# Editing a nanobody against Nodulation protein L

Our target is bacterial Nodulation protein L: MKTNYQRFLDGEYCNRLDPEVLEMMVQTKRLLARFNATDIADGEIRADILRQMLGSIGKHSNININFTCQCGKHIFIGEKTIVNMNCTFLDENIIHIGNQVLIAPNVQLYTATHPILPQERFIGDWDENSGELFFRTRALPITIGDCAWIGGGAIILPGVTIGENAVIGAGSVVTHSIPANCVAVGNPCRVIRKLK

Our starting nanobody, numbered sequentially along its chain, is: QVQLQESGGGLVQAGGSLRLSCAASGSDFPFYLMGWYRQAPGKQRELVAAIYLAGIPNYANSVKGRFTISRDNAANTVYLQMNSLKPEDTAVYYCNVLQYVSIDERYDYWGQGTQVTVSS

Computed backbone of the complex, before any changes:
Amino acid sequence: MKTNYQRFLDGEYCNRLDPEVLEMMVQTKRLLARFNATDIADGEIRADILRQMLGSIGKHSNININFTCQCGKHIFIGEKTIVNMNCTFLDENIIHIGNQVLIAPNVQLYTATHPILPQERFIGDWDENSGELFFRTRALPITIGDCAWIGGGAIILPGVTIGENAVIGAGSVVTHSIPANCVAVGNPCRVIRKLK
Amino acid sequence: QVQLQESGGGLVQAGGSLRLSCAASGSDFPFYLMGWYRQAPGKQRELVAAIYLAGIPNYANSVKGRFTISRDNAANTVYLQMNSLKPEDTAVYYCNVLQYVSIDERYDYWGQGTQVTVSS
């Protein structure tokens, strides 16, 4: 029998507040406050906080402040990957970022979504004493392949994979997976050129 | 078109070990979840173990401590190391891989199945 957490990671809609997930989020919020209060001279402190907060982070990788995320433990980053300033990773589901990825400032990775219809989004006859949320959420993973370059201000939606070596133009809204070895731009994001 | 190549099944005595493998090909995108289901005669197909792209495993209670799942992301291959095998592990084992392309597009792919038989 699947746990509520397993069902959520499998992409099912859920309104249940899993205590283990809540504790993860509380701990991560506290670590983010410390991380974002550091300055440029605090490199070892930043690295230590990232190791505590994230699922994994490889050698020579870094995240610039200010950074925000939900779980932290659902974020996996390879080696030699740079996440520039003011990025938001909504990691209710897994965000997997490969090696040698460059993520420009103000990039938003959204794994979470809600039903489009209000009667599906909100819980009818919600019991305020249940300890459960009055709305439904699901989350689908985001994967960014090795050597990808994500332009500033791009928004990547739930369930999207960015193939290896792909280049995403600044300001793009990526609603559908982008193949390896291409340049894609726009809203909605479309492939405009293949790399050789 | 996605193709799954399973191997490693066979006949083994109780207490023995087998290693299953499943290599996936034919897609430009990685598989978010790879794993193994099994089906014994007269029973419904059940999850044995699965592993996310990030390396996080999930096991059925009946195999915890005896089976280990792992994956090689560069080769798009998942492995199931089955130790301390019991007669009740006898089943056809099916590789299953899951892929997301967008919020509305999810694809499940299944292998042909490989027989595992554990004798007394």

Nothing here is measured in an experiment; the structures and binding effects are all computational predictions.

## Y52W, I56Y and I103A

We begin with three binder edits. In CDR2, Y52 hydrogen-bonds to target D10 and touches I94, while I56 rests on target F76. In CDR3, I103 lies against target T113 and L140, with backbone hydrogen bonds to R138 and P158.

This mutant is predicted to bind far more weakly, so we keep the parent sequence. No reliable pose emerges, and we cannot tell which edit is responsible.

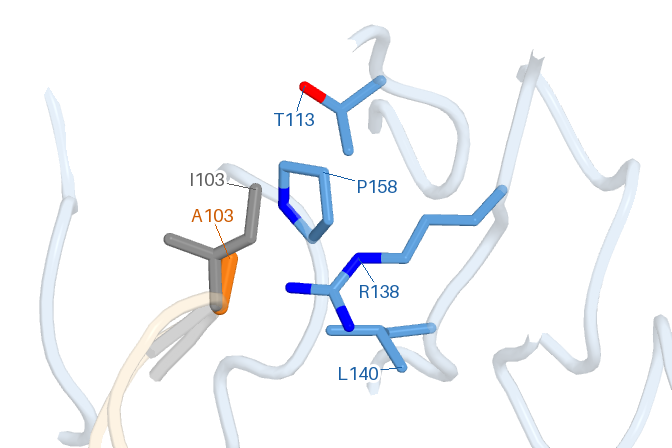
I103A, with the old side chain gray, the new one orange, and target T113, R138, L140 and P158 blue. Each close-up shows one of several predicted models, with close polar atoms joined by dashes; the description keeps to bonds found in a majority of the models.

## L53F

Binder L53, in CDR2, sits against H96 and T143 on the target's strands.

Phenylalanine is predicted to boost binding, and it joins the parent sequence. F53 keeps H96, while binder P30 takes over T143 and binder I103 leaves target T113 and L140. An aromatic ring may suit the flat histidine better than leucine does.

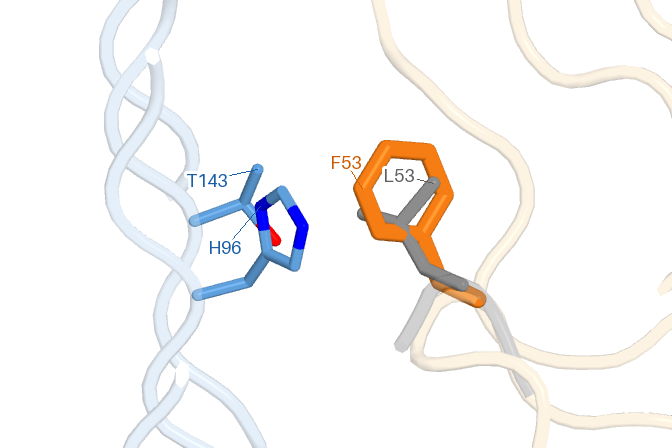
L53F beside target H96 and T143.

## Y32A

Now to CDR1. Binder Y32 hydrogen-bonds to the target's L9 backbone and N93, and lies against I94 and P141.

With alanine, the nanobody is predicted to bind more weakly, so Y32 stays. A32 only grazes P141; a methyl group presumably replaces neither the ring's surface nor its hydroxyl.

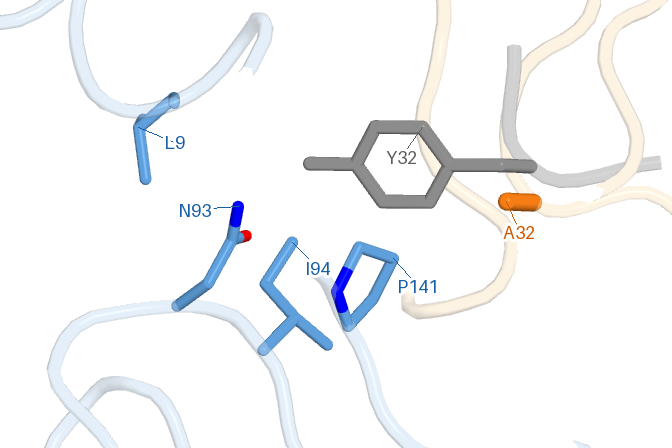
Y32A with target L9, N93, I94 and P141.

## Y32D

What about aspartate in place of that same tyrosine, which reaches target L9, N93, I94 and P141?

It too is predicted to diminish binding, and we drop it. D32 touches P141 but loses the hydrogen bonds, and nearby contacts shuffle. Polarity without tyrosine's reach seems insufficient.

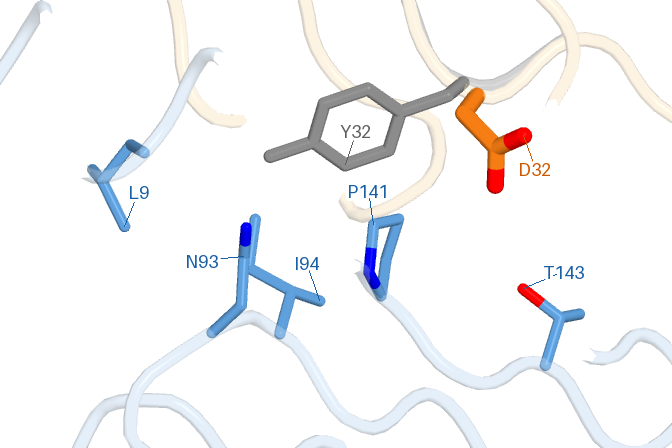
Y32D with target L9, N93, I94, P141 and T143.

## P30V, Y52F and I103E

In the parent sequence, P30 of CDR1 touches target T143 and T161. Binder Y52 meets target L9 and I94 and hydrogen-bonds to D10, while binder I103 holds target P158.

Together these edits are predicted to diminish binding greatly, and we set the mutant aside. V30 keeps proline's partners, and E103 even adds contacts, including a hydrogen bond to target T113. F52 keeps its packing but loses the bond to D10. That missing hydroxyl is a suspect, as is the new charge, but neither is isolated.

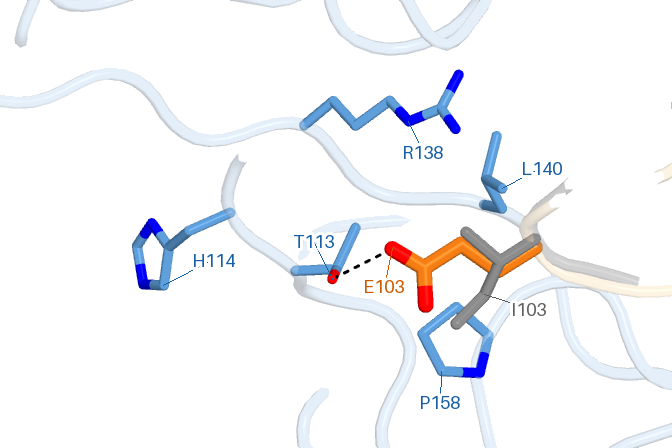
I103E among target T113, H114, R138, L140 and P158.

## P30V, L33I and V101I

Again we replace binder P30, beside target T143 and T161. With it go L33 in CDR1, which just brushes target D10, and V101 in CDR3, whose backbone hydrogen-bonds to target S177.

This mutant is predicted to bind more tightly and becomes the parent sequence. I33 now settles against D10, I101 adds target H176 while keeping S177, and V30 preserves proline's contacts. Closer packing is a plausible reason, though the credit belongs to the set.

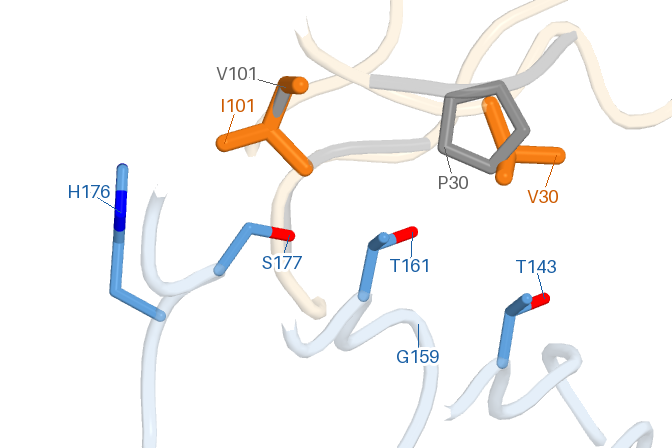
V101I and P30V with target T143, G159, T161, H176 and S177.

## F29L, Y52E and I103G

Binder F29, in CDR1, covers target T161, S177, I178 and P179. Binder Y52 engages target L9, D10 and I94, and binder I103 contacts target R138 and P158.

The combination is predicted to bind much more weakly, and we discard it. We have no trustworthy pose, but glutamate might repel D10, and glycine might loosen CDR3.

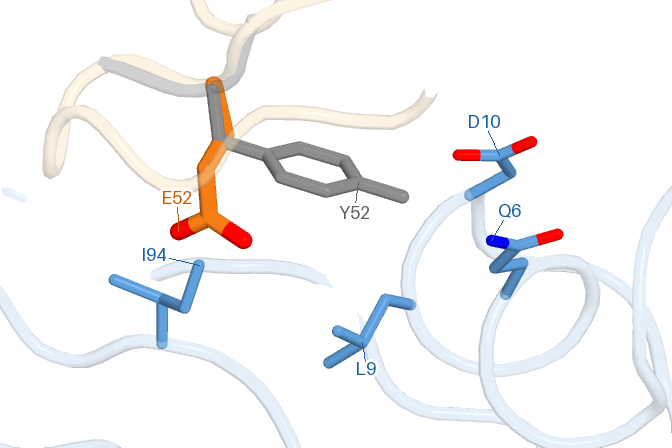
Y52E laid onto the parent's pose, with target Q6, L9, D10 and I94.

## F31D

Next is binder F31, a CDR1 residue with no lasting contact with the target.

Aspartate here is predicted to diminish binding sharply, so F31 remains. D31 hardly reaches target T143, but look at binder F29: it loses target S177, I178 and P179. Although binder Y52 gains a hydrogen bond to the target's L9 backbone, this suggests that F31 helps hold CDR1 in position.

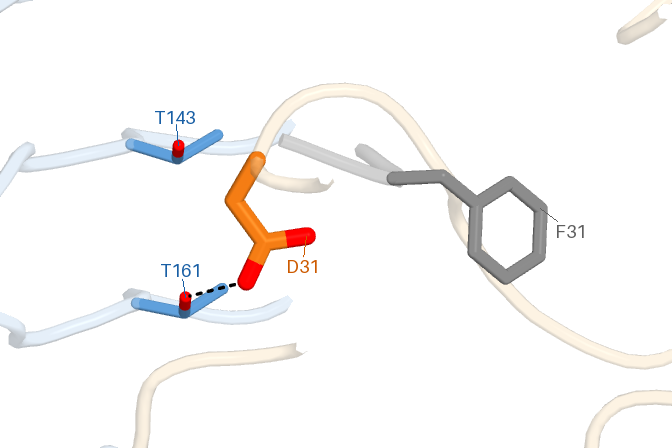
F31D near target T143 and T161, with the old binder laid onto the new pose.

## Y52H, Y100F and I101K

Binder Y52 hydrogen-bonds to target D10. Y100, in CDR3, bonds to that residue's backbone and lies over target L140, P141 and G159. Binder I101 meets target H176 and S177.

We keep the parent sequence, because this mutant is predicted to bind far more weakly. Phenylalanine lacks the hydroxyl that Y100 offers, which may matter, but without a dependable pose the cause stays open.

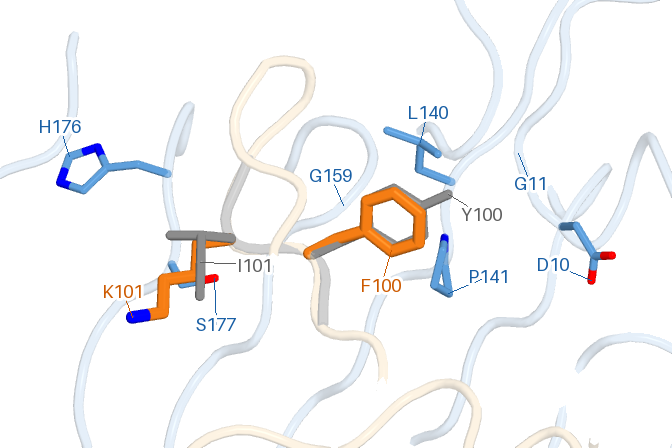
Y100F and I101K with target D10, L140, P141, G159, H176 and S177.

## Y100V

Here we edit binder Y100 alone, the ring spanning the target's D10 backbone, L140, P141 and G159.

The valine mutant is predicted to bind more weakly and is not kept. V100 retains L140 and G159 but loses D10 and P141, probably for lack of reach. Binder R106 picks up the D10 backbone, yet comes near target R138, where like charges may repel.

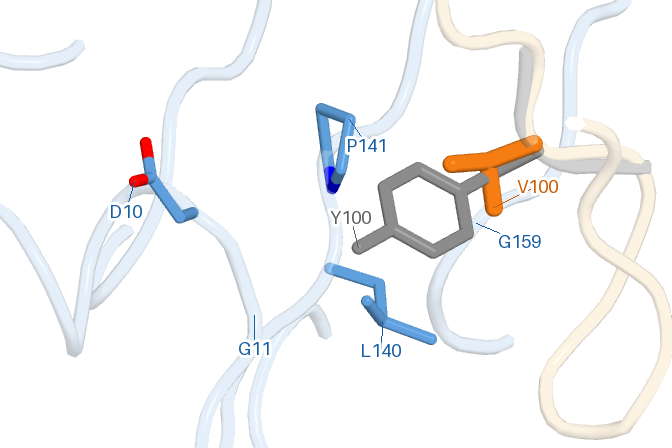
Y100V with target D10, G11, L140, P141 and G159.

## Y32E, I56T and Y100K

Binder Y32 and Y100 hydrogen-bond to the target's backbone at L9 and D10 respectively, and both touch P141. Binder I56 leans on target F76.

These edits are predicted to diminish binding severely, and none carries forward. The pose is unresolved; flexible, charged side chains may be poor substitutes for rings on this partly nonpolar patch.

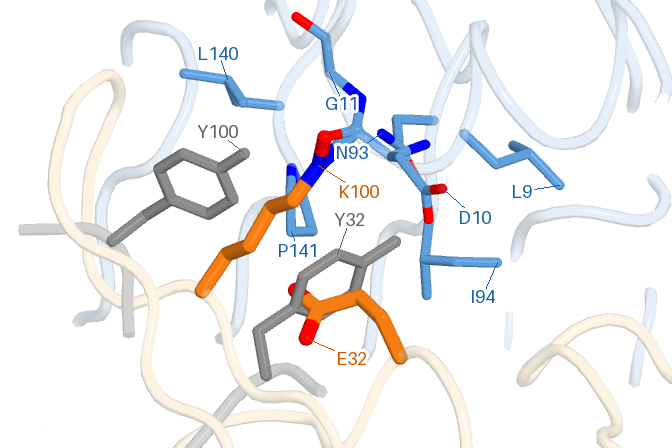
Y100K and Y32E with target L9, D10, N93, I94, L140 and P141.

## S102M

Binder S102 is a small CDR3 residue resting against target H176.

With methionine, the design is predicted to bind much more weakly, so serine stays. No convincing pose is found. Perhaps the longer side chain has no room between the target's loops.

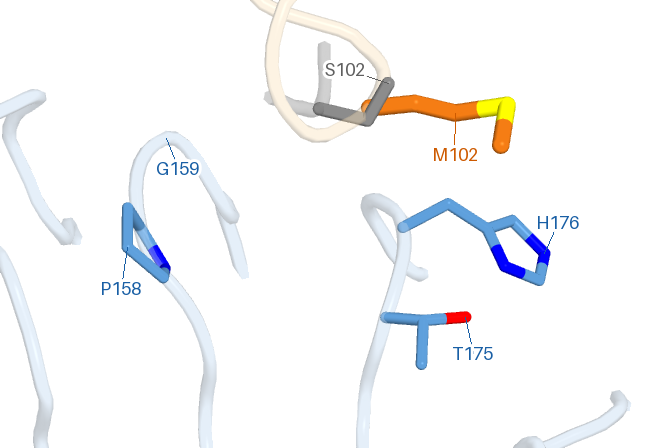
S102M near target P158, G159, T175 and H176.

## S102K

Now lysine replaces that serine beside target H176.

This edit is also predicted to diminish binding greatly, and we leave it out. Again the pose is uncertain, but since neutral and charged long chains fare alike, size is a likelier cause than charge.

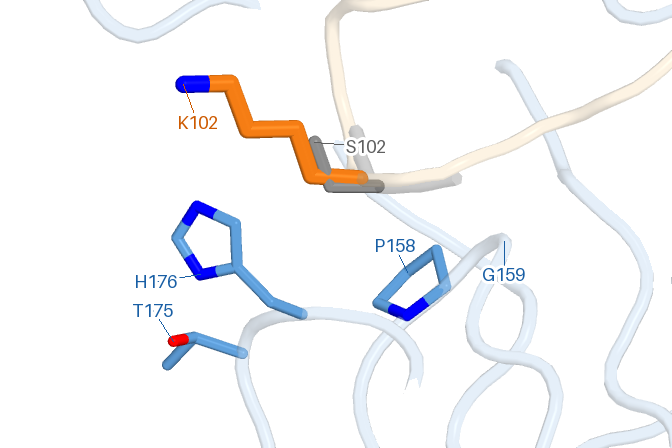
S102K near target P158, G159, T175 and H176.

## Y52G

We return to binder Y52, with its hydrogen bond to target D10 and its packing against L9 and I94.

The glycine mutant is predicted to bind far more weakly, leaving the parent sequence unchanged. There is no reliable pose, but this time the position is isolated. Lost side-chain contacts probably matter, and a more flexible CDR2 may contribute.

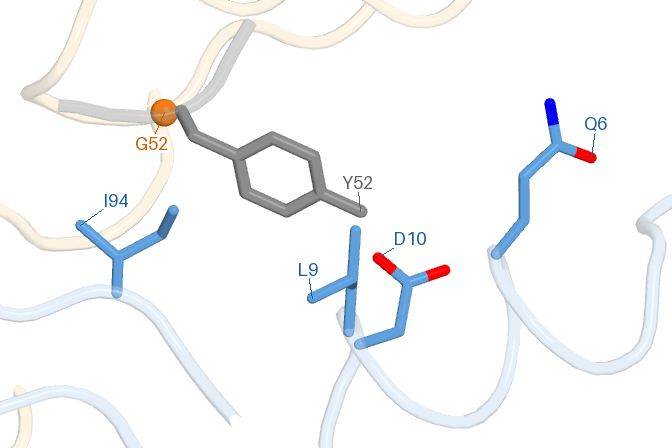
Y52G with target Q6, L9, D10 and I94.

## N58D

Binder N58, in CDR2, touches and hydrogen-bonds to Q6 on a target helix.

Aspartate is predicted to diminish binding, so we retain asparagine. D58 still bonds to Q6 but no longer packs against it, and binder I101 loses target H176. These small changes explain little; negative charge may be unwelcome near the helix that carries D10.

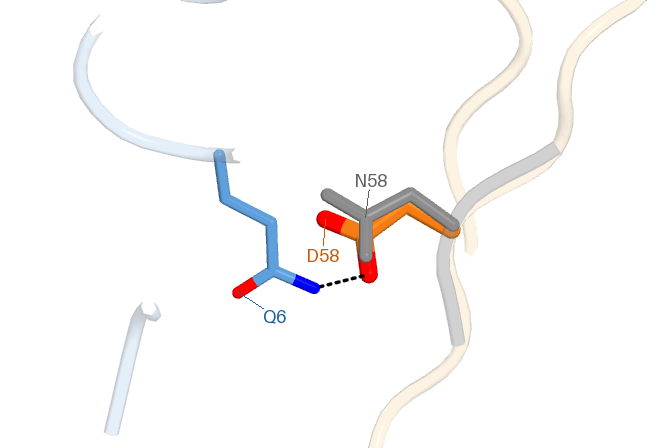
N58D beside target Q6.

## A54V

Binder A54, also in CDR2, faces target F76 and I94.

With valine, the nanobody is predicted to bind more tightly, and we adopt the edit. V54 keeps both partners and reaches target H96 as well. Its extra methyl groups probably fill space over this largely hydrophobic patch.

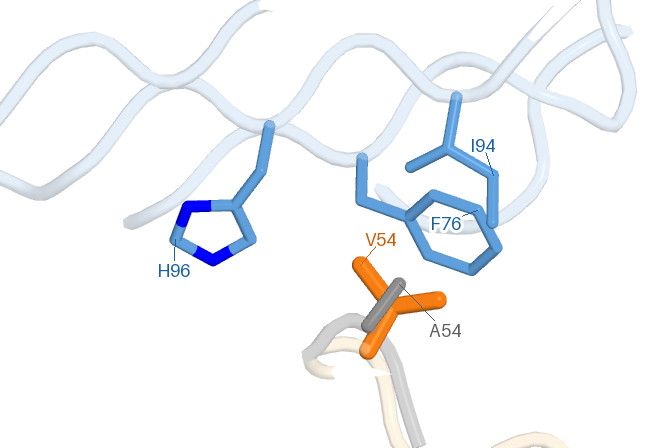
A54V with target F76, I94 and H96.

## L98K

Binder L98, in CDR3, makes only glancing contact with target D10.

Lysine is predicted to diminish binding, and leucine stays. K98 forms no salt bridge with D10, nor any stable target contact, while binder R106 approaches target R138. The edit may shift the loop and bring those positive charges together.

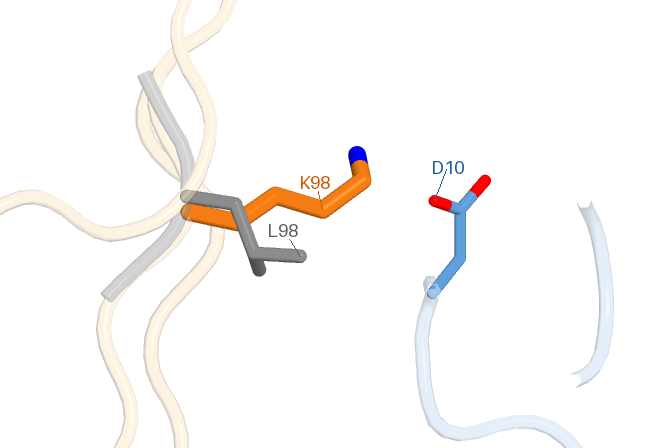
L98K near target D10.

## P30V, L33I, L53F, A54V and V101I together

The best design carries these five edits: QVQLQESGGGLVQAGGSLRLSCAASGSDFVFYIMGWYRQAPGKQRELVAAIYFVGIPNYANSVKGRFTISRDNAANTVYLQMNSLKPEDTAVYYCNVLQYISIDERYDYWGQGTQVTVSS

It is predicted to bind far more tightly than the starting nanobody, with moderate confidence in the modelled interface.

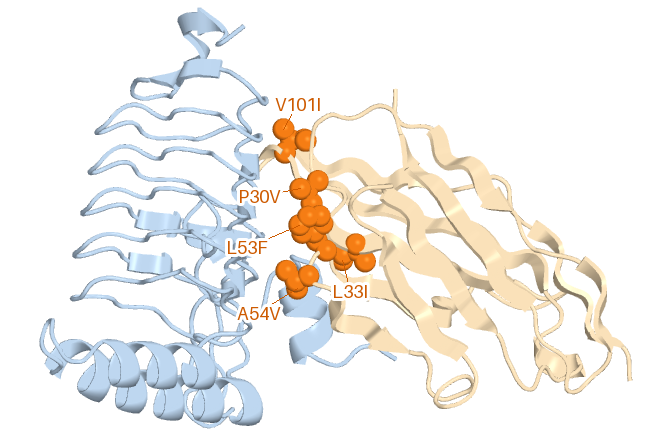
The final complex, with the target pale blue, the binder pale orange and the edited side chains as orange spheres.

So what does this target want? The predictions favor tyrosines at binder positions 32, 52 and 100, which combine ring packing with hydrogen bonds around target L9 and D10. They favor an aromatic residue at 53 against target H96, a small branched hydrophobe at 54 over target F76, I94 and H96, and neutral asparagine at 58 beside target Q6.

Binder V30, I33 and I101 are favored as a group. In the model, binder F29 covers target T161 and S177 to P179, while the backbones of binder I101 and I103 bond to target S177 and P158, though none of these positions is tested alone.

Finally, the predictions argue against shrinking or charging the tyrosines, lengthening binder S102, or putting aspartate at binder F31 or lysine at binder L98. Those last two residues scarcely meet the target, yet they appear to support the loops that do.